# Designing a minibinder for an Activator of Hsp90 ATPase homologue domain

The target is the Activator of Hsp90 ATPase homologue 1/2-like C-terminal domain-containing protein from Verrucomicrobiae.

Target sequence: MNAVAPHEILSSRLLNHPREQVFEAFSDPARLTLWFGPAGFTSTFETFDFRPGGEWVFVFHGPNGVDHPNRSRFVEVVRPACIVYDHVVPPRFRMTMTLEEEAGGTRLTWRMAFEAASLCEALKGVCVPANEENFDRLEAQLSRS

Starting minibinder: MVTEKQVESARRAIKVYRKFNGLDGDEEINKKTEKKADEAIEVAKNFSLGALAFFYLLIEILR

Predicted starting complex, target first:
């Protein structure tokens, strides 16, 4: 069921890789730094405690020399099917990532639930294309293995 | 590259987010926030950044 509430953005991509391989791309900073985040940025992770209740604290280093700190907290980690985290700085949202077997590969779904429908609607114009860009980078990284 | 539609979306998002948090009543802070948005848009254009990078610039403004 792909129903989307008014406070949610849903993005998905069919990846030609098994769920275990896709899941492992999220599992540690060494993998994440290769694909997670925008092209032209680098990242350092202060904390990456990949389990329920664990902190996820990092900095993106922009091409103009400006640092962009970010913080999230994991809610669920169910290998290889589900990762849930809360983005705890504005804009606040809960991300539910699901990995389902489909057509010999993985249907990766990112469901972003915002604090209100008005916030969600206002952010869609940036978030939807941002999610597609990040899926492109993930897909490219998986293909290198 | 960010598009004009994405720029419009980001400016609206900043206003909506500030109103949601009750922060839109201080005109000096509103002007400062608009200046930060202008700077972020300039950076995105000058470095040919896409929507994903622009999202992370937006986070900085929403703090």
């Amino acid at each position: 069921m792909n129903a989307v509430a008014p406070h949610e953005i849903l993005s998905s991509r069919l990846l030609n890789h098994p769920r275990e391989q896709v899941f492992e791309a999220f599992s540690d900073p060494a993998r994440l730094t290769l694909w997670f985040g925008p092209a032209g940025f680098t990242s350092t992770f202060e904390t990456f405690d990949f389990r329920p209740g664990g902190e996820w604290v990092f900095v993106f280093h922009g091409p103009n020399g400006v640092d962009h700190p970010n913080r999230s907290r994991f809610v669920e980690v169910v290998r290889p099917a589900c990762i849930v985290y809360d983005h705890v700085v504005p804009p606040r949202f809960r991300m539910t990532m699901t990995l389902e077997e489909e057509a010999g590969g993985t249907r990766l779904t990112w469901r972003m639930a915002f604090e209100a429908a008005s916030l969600c609607e206002a952010l869609k114009g940036v978030c939807v294309p941002a999610n597609e860009e990040n899926f492109d980078r993930l897909e490219a990284q998986l293909s290198r293995s | 590259m960010v598009t004009e539609k994405q720029v419009e979306s980001a400016r609206r998002a900043i206003k909506v987010y500030r109103k949601f948090n009750g922060l839109d009543g201080d005109e000096e802070i509103n002007k400062k926030t608009e200046k930060k948005a202008d700077e972020a848009i300039e950076v995105a254009k000058n470095f040919s950044l896409g929507a994903l990078a622009f999202f992370y610039l937006l986070i900085e403004i929403l703090r």

Every structure and outcome here is a computed prediction, not an experimental measurement.

## Helix 1 and the start of helix 3

What does Gln6→Asp/Val7→Ile/Phe20→Asp do to the starting binder? Gln6 rests on the target's Pro129, Val7 has no lasting contact, and Phe20 lies against the target's Glu115, Ala116 and Leu119. The mutant is expected to reduce affinity sharply, and it cannot be placed reliably. An aspartate near Glu115 may be repelled, though the other replacements could contribute. The starting design remains the current lead.

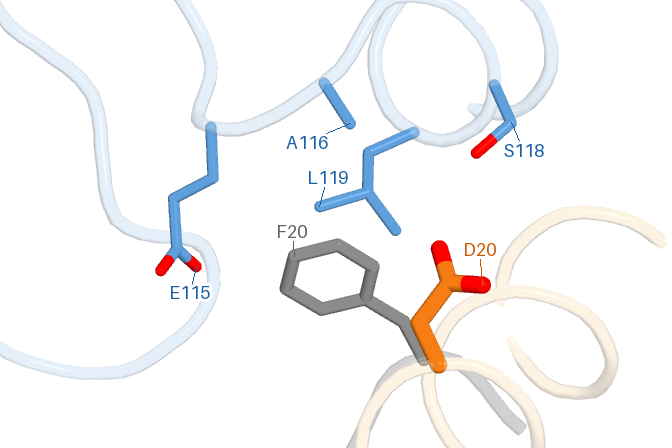
Phe20→Asp is overlaid on the earlier pose, with the old side chain gray, the new one orange and the target's Glu115, Ala116, Ser118 and Leu119 blue. Each close-up shows one of several predicted models, with close polar atoms joined by dashes; the text counts only contacts that most of the models share.

How does Phe20→Leu/Ala51→Pro compare? Phe20 covers the patch just described, while Ala51 touches the target's Pro129 and Ala130 and makes a backbone hydrogen bond to Glu133. This pair is expected to enhance affinity and becomes the current lead. Leu20 reaches only Ala116. Pro51 keeps the packing but loses the bond, while the binder's Ser9 gains one to the target's Val126 backbone. Proline suits the first turn of a helix and may steady helix 3.

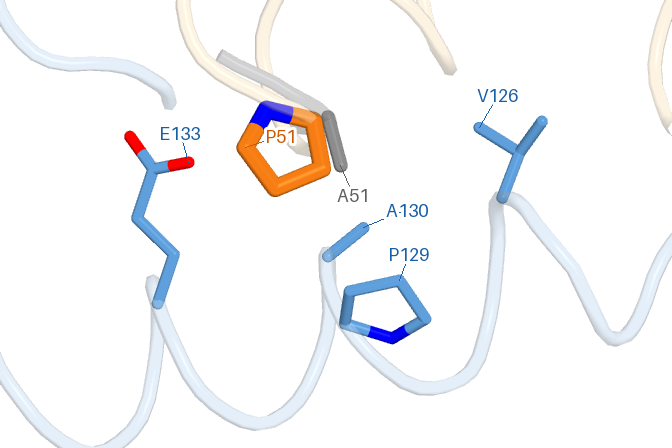
Ala51→Pro is shown with the target's Val126, Pro129, Ala130 and Glu133.

What follows from Ser9→Arg/Leu20→Ile? Ser9 sits against the target's Gly125 and hydrogen-bonds to the backbone of Ala122, Gly125 and Val126, while Leu20 touches Ala116. The replacements are expected to reduce affinity greatly, and no dependable pose emerges. Arginine is probably too long to reproduce serine's close bonds.

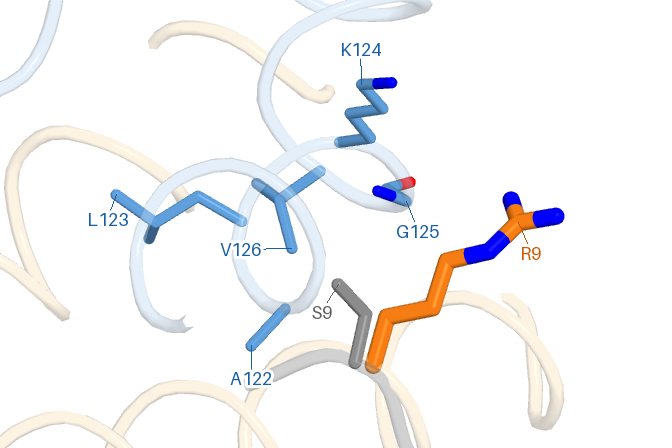
Ser9→Arg is overlaid on the earlier pose beside target residues Ala122 to Val126.

And Ser9→Ala/Ala53→Val? Ser9 makes those same bonds, and Ala53, in helix 3, nestles against the target's Pro38 and Phe41. Here too the changes are expected to reduce affinity by a wide margin. Ala9 still touches Gly125 but has no hydroxyl to offer the backbone, and Val53 keeps only Phe41. The missing bonds, the branched valine or both could be responsible.

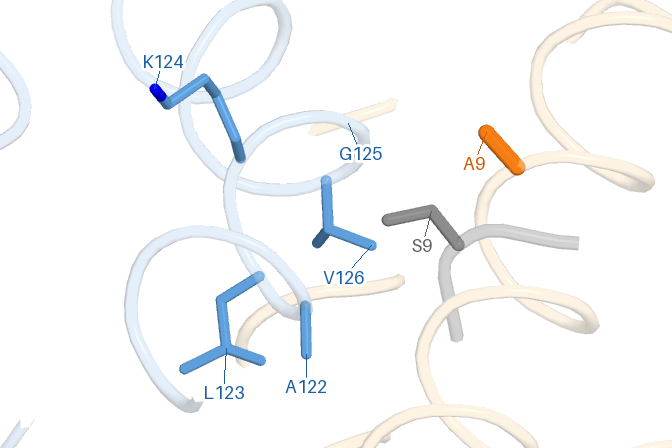
Ser9→Ala is shown beside target residues Ala122 to Val126.

## Along helix 3 and its flanks

How does the binder respond to Phe47→Met/Ala53→Leu/Arg63→Leu? Phe47, in helix 2, lies on the target's Pro63 and Asn64, and Ala53 meets Pro38 and Phe41. The terminal Arg63 touches the target's Val89 and hydrogen-bonds to the Pro69 backbone. The mutant is expected to reduce affinity considerably. Met47 keeps only Pro63, and Leu63 trades the bond for contact with Pro90. Leu53 retains both partners, but its bulk may displace the binder's Leu49, which leaves Phe41.

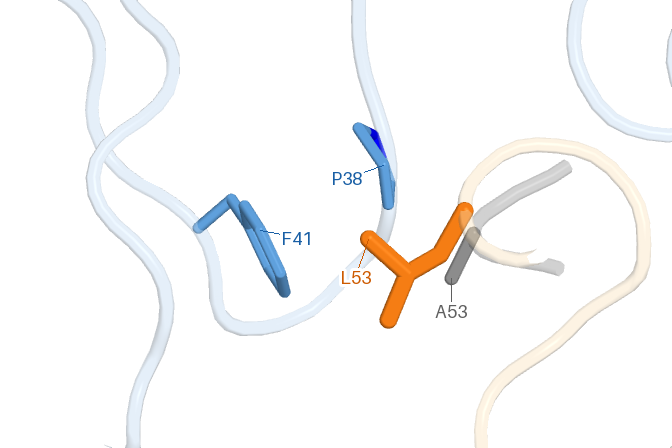
Ala53→Leu is shown against the target's Pro38 and Phe41.

What about Leu52→Ile/Phe54→Ser/Leu57→Gly? Leu52 fits among the target's Gly37, Pro38, Ala130, Glu133 and Asn134, with a backbone hydrogen bond to Glu133. Phe54 touches the target's Val126, and Leu57 grazes His68. Together these are expected to reduce affinity severely, leaving the binding position uncertain. Serine and glycine remove nonpolar surface, and glycine tends to loosen helices, so helix 3 itself may suffer.

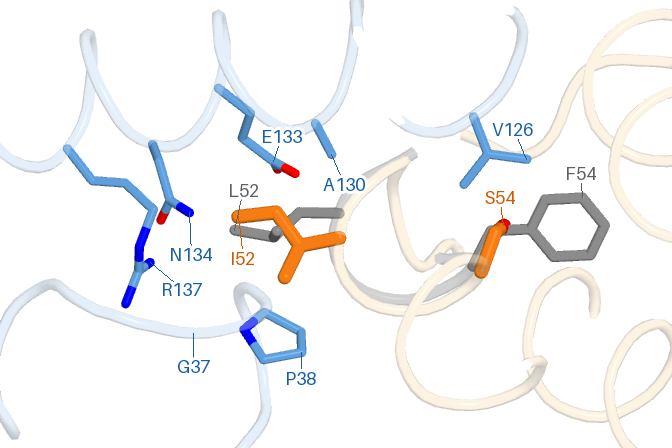
Leu52→Ile/Phe54→Ser is shown with the target's Gly37, Pro38, Val126, Ala130, Glu133, Asn134 and Arg137.

Where does Ala53→Trp/Leu57→Gln/Arg63→Tyr take the design? Ala53 contacts the target's Pro38 and Phe41, Leu57 skims His68, and Arg63 engages Pro69 and Val89. This combination is expected to reduce affinity steeply. Gln57 gains a hydrogen bond to His68, but Trp53 keeps only Phe41, and Tyr63 rests on Pro90 without arginine's bond. The whole binder shifts, perhaps to accommodate tryptophan, and Ser9 loses its bond to the target's Val126.

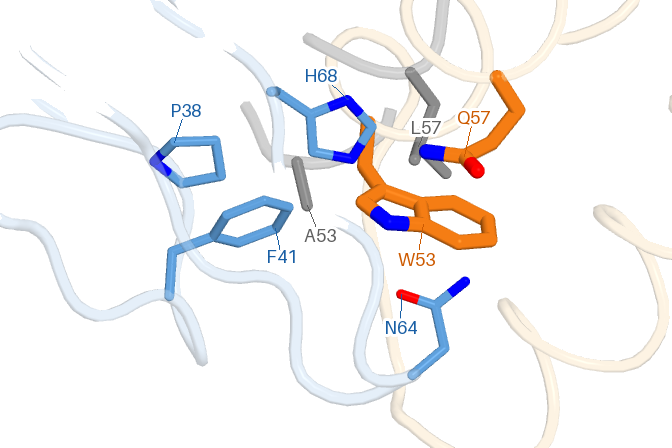
Ala53→Trp/Leu57→Gln is shown with the target's Pro38, Phe41, Asn64 and His68.

What is the effect of Arg12→Glu/Tyr56→Phe? Arg12, in helix 1, leans on the target's Ala122, and Tyr56 on its Pro38 and Phe60. The pair is expected to reduce affinity. Both new side chains keep those partners, so the contacts do not explain the result. The reversed charge or the missing hydroxyl might matter.

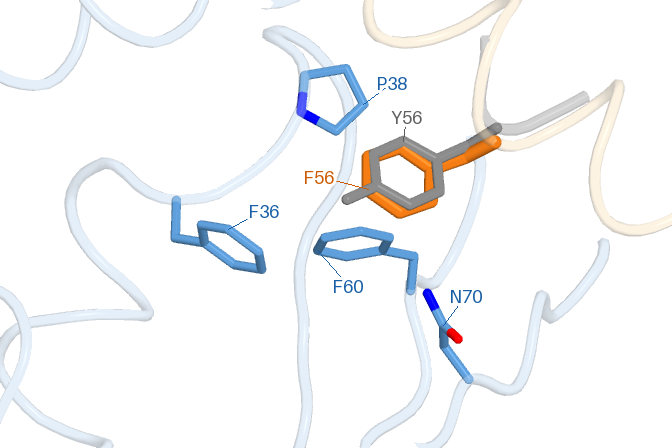
Tyr56→Phe is shown with the target's Phe36, Pro38, Phe60 and Asn70.

How does Phe47→Ser/Glu60→His fare? Phe47 covers the target's Pro63 and Asn64, and Glu60 lies against its His68. The mutant is expected to reduce affinity. Ser47 makes no lasting contact, His60 only brushes the target's Asp67 and His68, and the binder's Leu49 leaves Phe41. Serine probably cannot replace a ring's broad surface against proline.

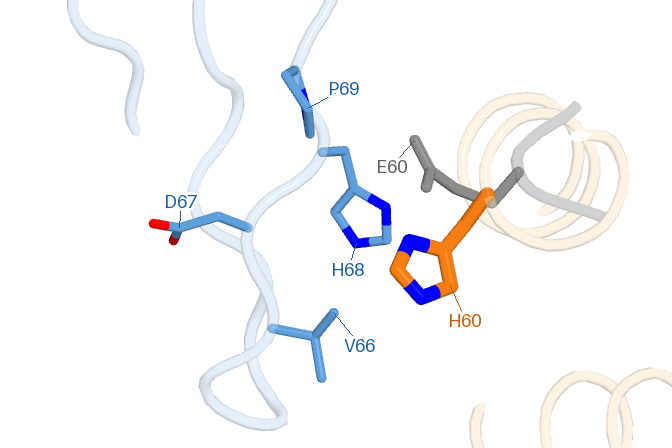
Glu60→His is shown beside the target's Val66, Asp67, His68 and Pro69.

What happens with Leu62→Arg/Arg63→Phe at the binder's tail? Leu62 touches the target's Pro91, while Arg63 bonds to Pro69 and touches Val89. These replacements are expected to reduce affinity strongly. Arg62 makes only glancing contact with Pro69 and Val89, and Phe63 finds no stable partner. Moving the arginine back one position apparently sacrifices both a nonpolar contact and a well-placed hydrogen bond.

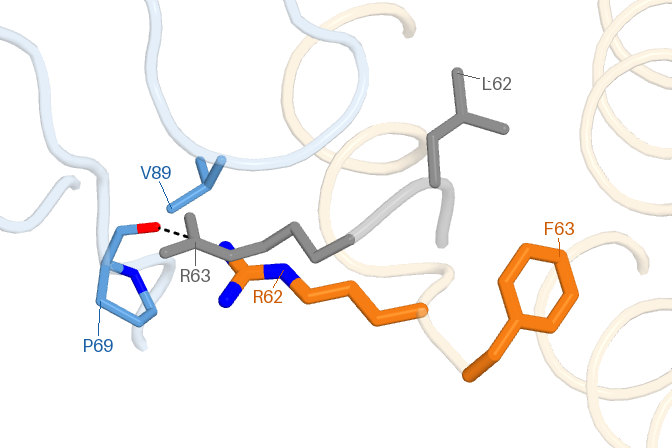
Leu62→Arg/Arg63→Phe is shown near the target's Pro69 and Val89, with the old binder overlaid on the new pose.

## Around the target's Pro63, His68 and Gly125

What does Val43→Tyr/Ile59→Phe bring? Val43, in helix 2, scarcely reaches the target's Asn64, and Ile59, in helix 3, touches its Pro91. The mutant is expected to enhance affinity and takes over as the current lead. Tyr43 settles on the target's Pro63, Phe59 spans His87 and Pro91, and the binder's Phe55 gains contact with Met112 and Ala130. Aromatic rings stack well on proline and histidine, so either replacement could be filling unused space.

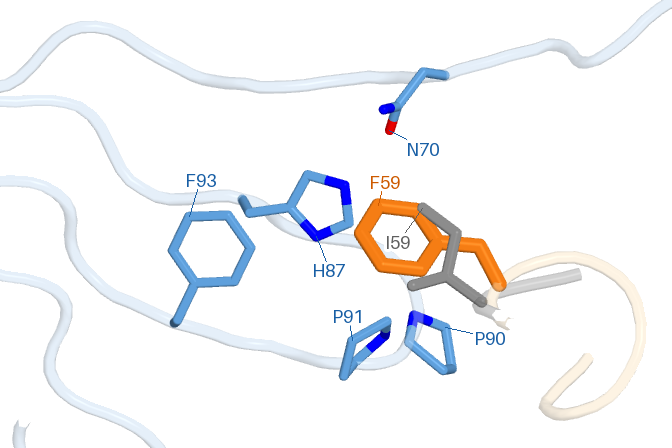
Ile59→Phe is shown with the target's Asn70, His87, Pro90, Pro91 and Phe93.

How does Phe47→Asn/Gly50→Phe/Leu57→Gln perform? Phe47 lies on the target's Pro63 and Asn64, the loop residue Gly50 is just within reach of Glu133, and Leu57 grazes His68. The changes are expected to reduce affinity substantially. Phe50 meets Glu133, but Asn47 loses its hold, Gln57 only skims Asn64 and His68, and the binder's Tyr43 leaves Pro63. The two helix 2 rings may support each other, and the loop may need glycine's flexibility.

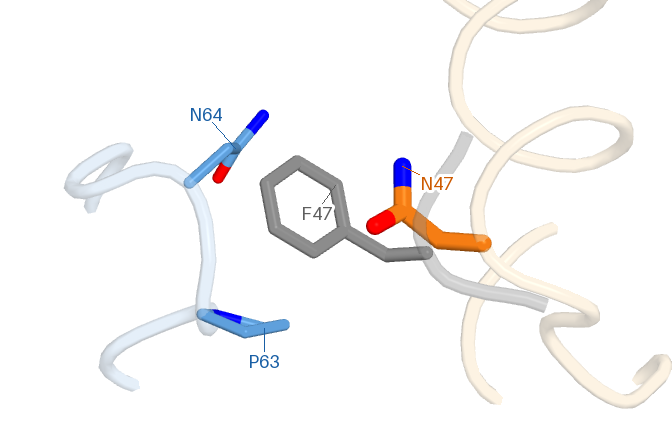
Phe47→Asn is shown beside the target's Pro63 and Asn64.

What comes of Ser9→Leu/Glu60→Phe/Arg63→Val? Ser9 bonds to the target's backbone around Gly125, Glu60 touches its His68, and Arg63 bonds to its Pro69. The mutant is expected to reduce affinity dramatically. Leu9 still contacts Gly125, while the binder's Phe60 and Val63 only brush His68 and Pro90, respectively. None of the new side chains can hydrogen-bond, which probably leaves the target's polar groups poorly matched.

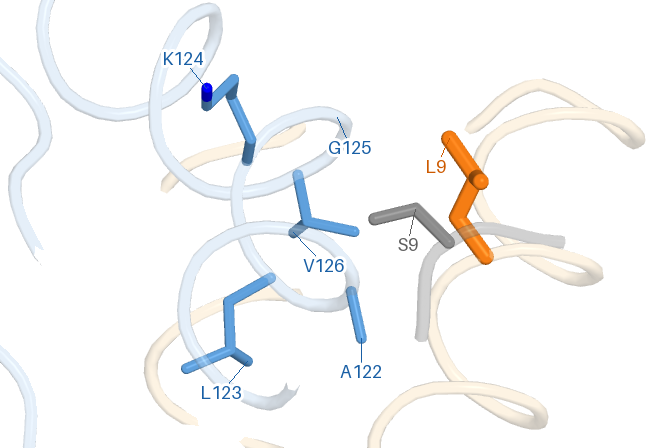
Ser9→Leu is shown beside target residues Ala122 to Val126.

And Gln6→Asn/Phe55→Trp/Glu60→Asp? Gln6 touches the target's Pro129, Phe55 sits among its Met112, Val126, Cys127 and Ala130, and Glu60 rests on His68. This set is expected to enhance affinity, making it the current lead. Asn6 hydrogen-bonds to the Gly125 backbone and Asp60 to His68. Trp55 gives up Met112 but adds the target's Phe114 and Leu123. The shorter polar side chains may align better and the larger ring may fill its pocket more fully, though their contributions cannot be separated.

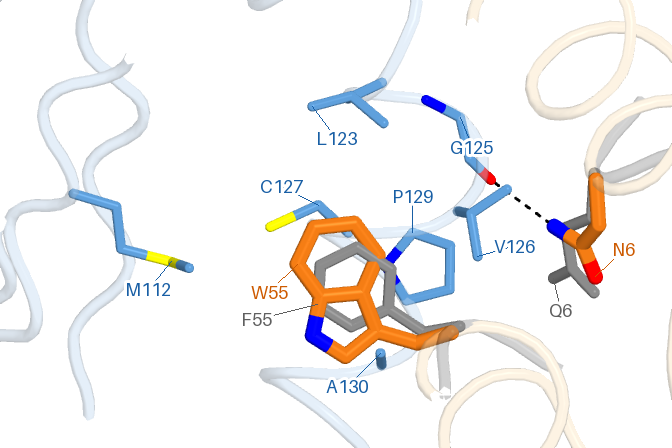
Phe55→Trp/Gln6→Asn is shown with the target's Met112, Leu123, Gly125, Val126, Cys127, Pro129 and Ala130.

## Facing the target from Ala122 to Asn134

What does Ala13→Arg/Tyr43→Gln do? Ala13, in helix 1, fits against the target's Ala122 and Leu123. Tyr43 now covers the target's Pro63 and Asn64 and hydrogen-bonds to the latter. The pair is expected to reduce affinity drastically, and the model finds no convincing placement. A long, charged arginine probably fits the nonpolar site badly, and glutamine lacks tyrosine's ring.

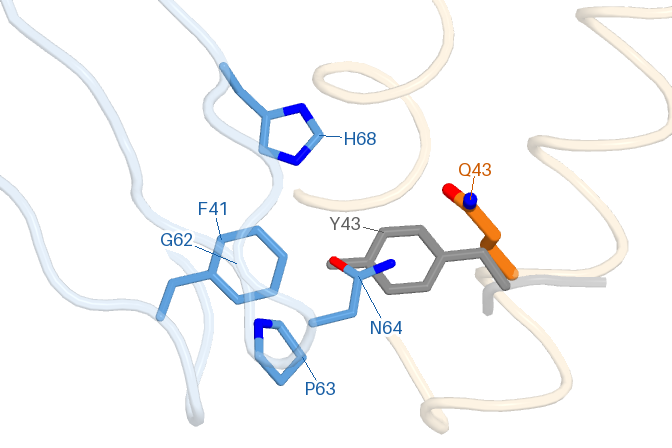
Tyr43→Gln is overlaid on the earlier pose near the target's Phe41, Gly62, Pro63, Asn64 and His68.

How about Ala13→Trp/Tyr17→Leu? Ala13 meets the target's Ala122 and Leu123, and Tyr17, one turn along, meets Pro90 and Leu119. This mutant is expected to reduce affinity markedly. Trp13 extends to the target's Pro91 and Leu119, but Leu17 hardly reaches Leu119 and the binder's Leu62 loses Pro91. Tryptophan's wider reach may come at the cost of crowding its neighbors.

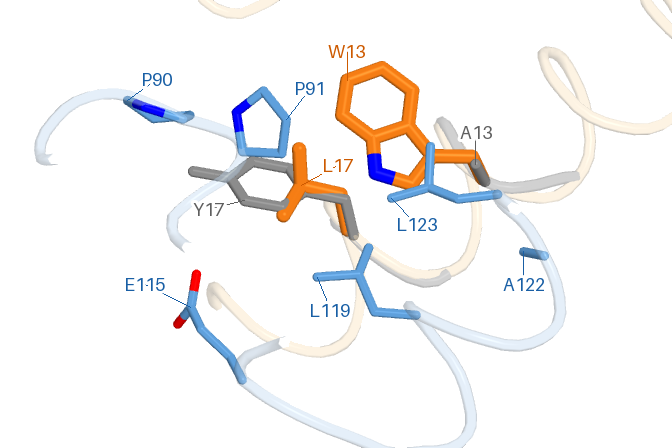
Ala13→Trp/Tyr17→Leu is shown with the target's Pro90, Pro91, Glu115, Leu119, Ala122 and Leu123.

What results from Ala13→Ile/Trp55→Tyr? Ala13 has the same partners, and Trp55 contacts the target's Phe114, Leu123, Val126, Cys127 and Ala130. The replacements are expected to reduce affinity by a large amount. Ile13 keeps alanine's contacts, but Tyr55 loses Phe114 and Leu123, and the binder's Ser9 loses its bonds to Ala122 and Gly125. Isoleucine may prop helix 1 away from the target, while tyrosine brings a hydroxyl into a nonpolar pocket.

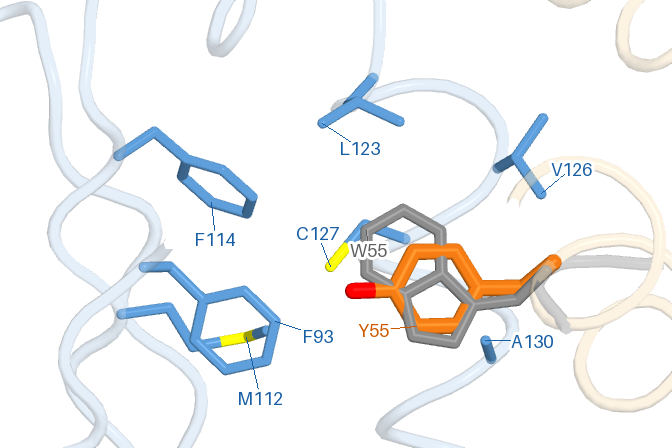
Trp55→Tyr is shown among the target's Phe93, Met112, Phe114, Leu123, Val126, Cys127 and Ala130.

How does Ala13→Asp/Pro51→Phe/Tyr56→Met turn out? Ala13 touches the target's Ala122 and Leu123, Pro51 its Pro129, and Tyr56 its Pro38 and Phe60. The mutant is expected to reduce affinity greatly and yields no trustworthy pose. Burying aspartate is likely costly, and the other replacements remove a rigid helix start and an aromatic contact.

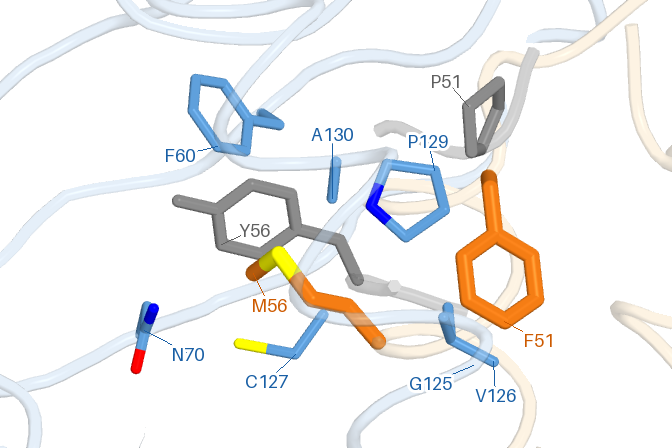
Pro51→Phe/Tyr56→Met is overlaid on the earlier pose with the target's Phe60, Asn70, Gly125, Val126, Cys127, Pro129 and Ala130.

What changes with Tyr43→Val/Leu52→Val? Tyr43 engages the target's Pro63 and Asn64, and Leu52 sits among its Gly37, Pro38, Ala130, Glu133 and Asn134. The pair is expected to reduce affinity. Val52 keeps leucine's partners and the backbone bond to Glu133, whereas Val43 only grazes Asn64. The lost tyrosine contacts are the most visible explanation, although valine may also fill the site at 52 less snugly.

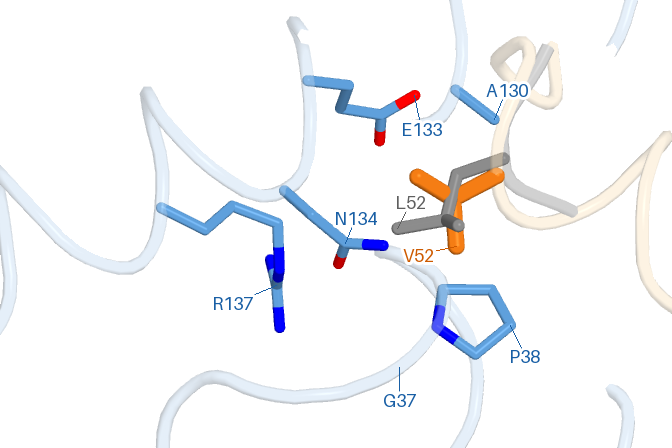
Leu52→Val is shown among the target's Gly37, Pro38, Ala130, Glu133, Asn134 and Arg137.

## What this target wants from a binder

The best design carries Gln6→Asn/Phe20→Leu/Val43→Tyr/Ala51→Pro/Phe55→Trp/Ile59→Phe/Glu60→Asp. Its interface is modelled with confidence, and it is expected to enhance affinity greatly over the start.

Final minibinder: MVTEKNVESARRAIKVYRKLNGLDGDEEINKKTEKKADEAIEYAKNFSLGPLAFWYLLFDILR

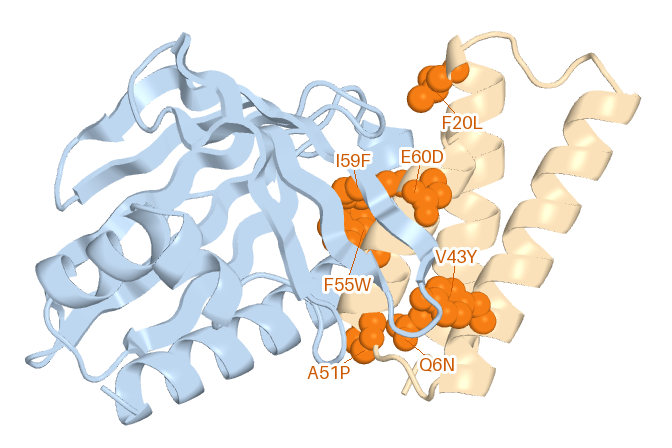
The final complex is shown with the target pale blue, the binder pale orange and the side chains that differ from the start as orange spheres.

Every mutant combines replacements, so preferences at single positions are inferences. The predictions favor a nonpolar center on binder helix 3: Pro51 at its start, Leu52 between the target's Pro38 and Ala130, Trp55 reaching Phe114 and Leu123, Tyr56 on Pro38 and Phe60, and Phe59 on His87 and Pro91. The binder's Tyr17 and Leu62 add packing around the target's Pro90, while Tyr43 and Phe47 cover its Pro63 and Asn64.

Around this center, the predictions favor well-placed hydrogen bonds: from the binder's Asn6 and Ser9 to the target's backbone around Gly125, from Asp60 to His68, and from Arg63 to the Pro69 backbone. Binder positions 13 and 53 appear to need the small side chain of alanine.

The predictions argue against adding bulk or charge at 13, enlarging 53, removing the rings at 43 and 47, or giving up the bonds of Ser9 and Arg63, even where a replacement touches more of the target.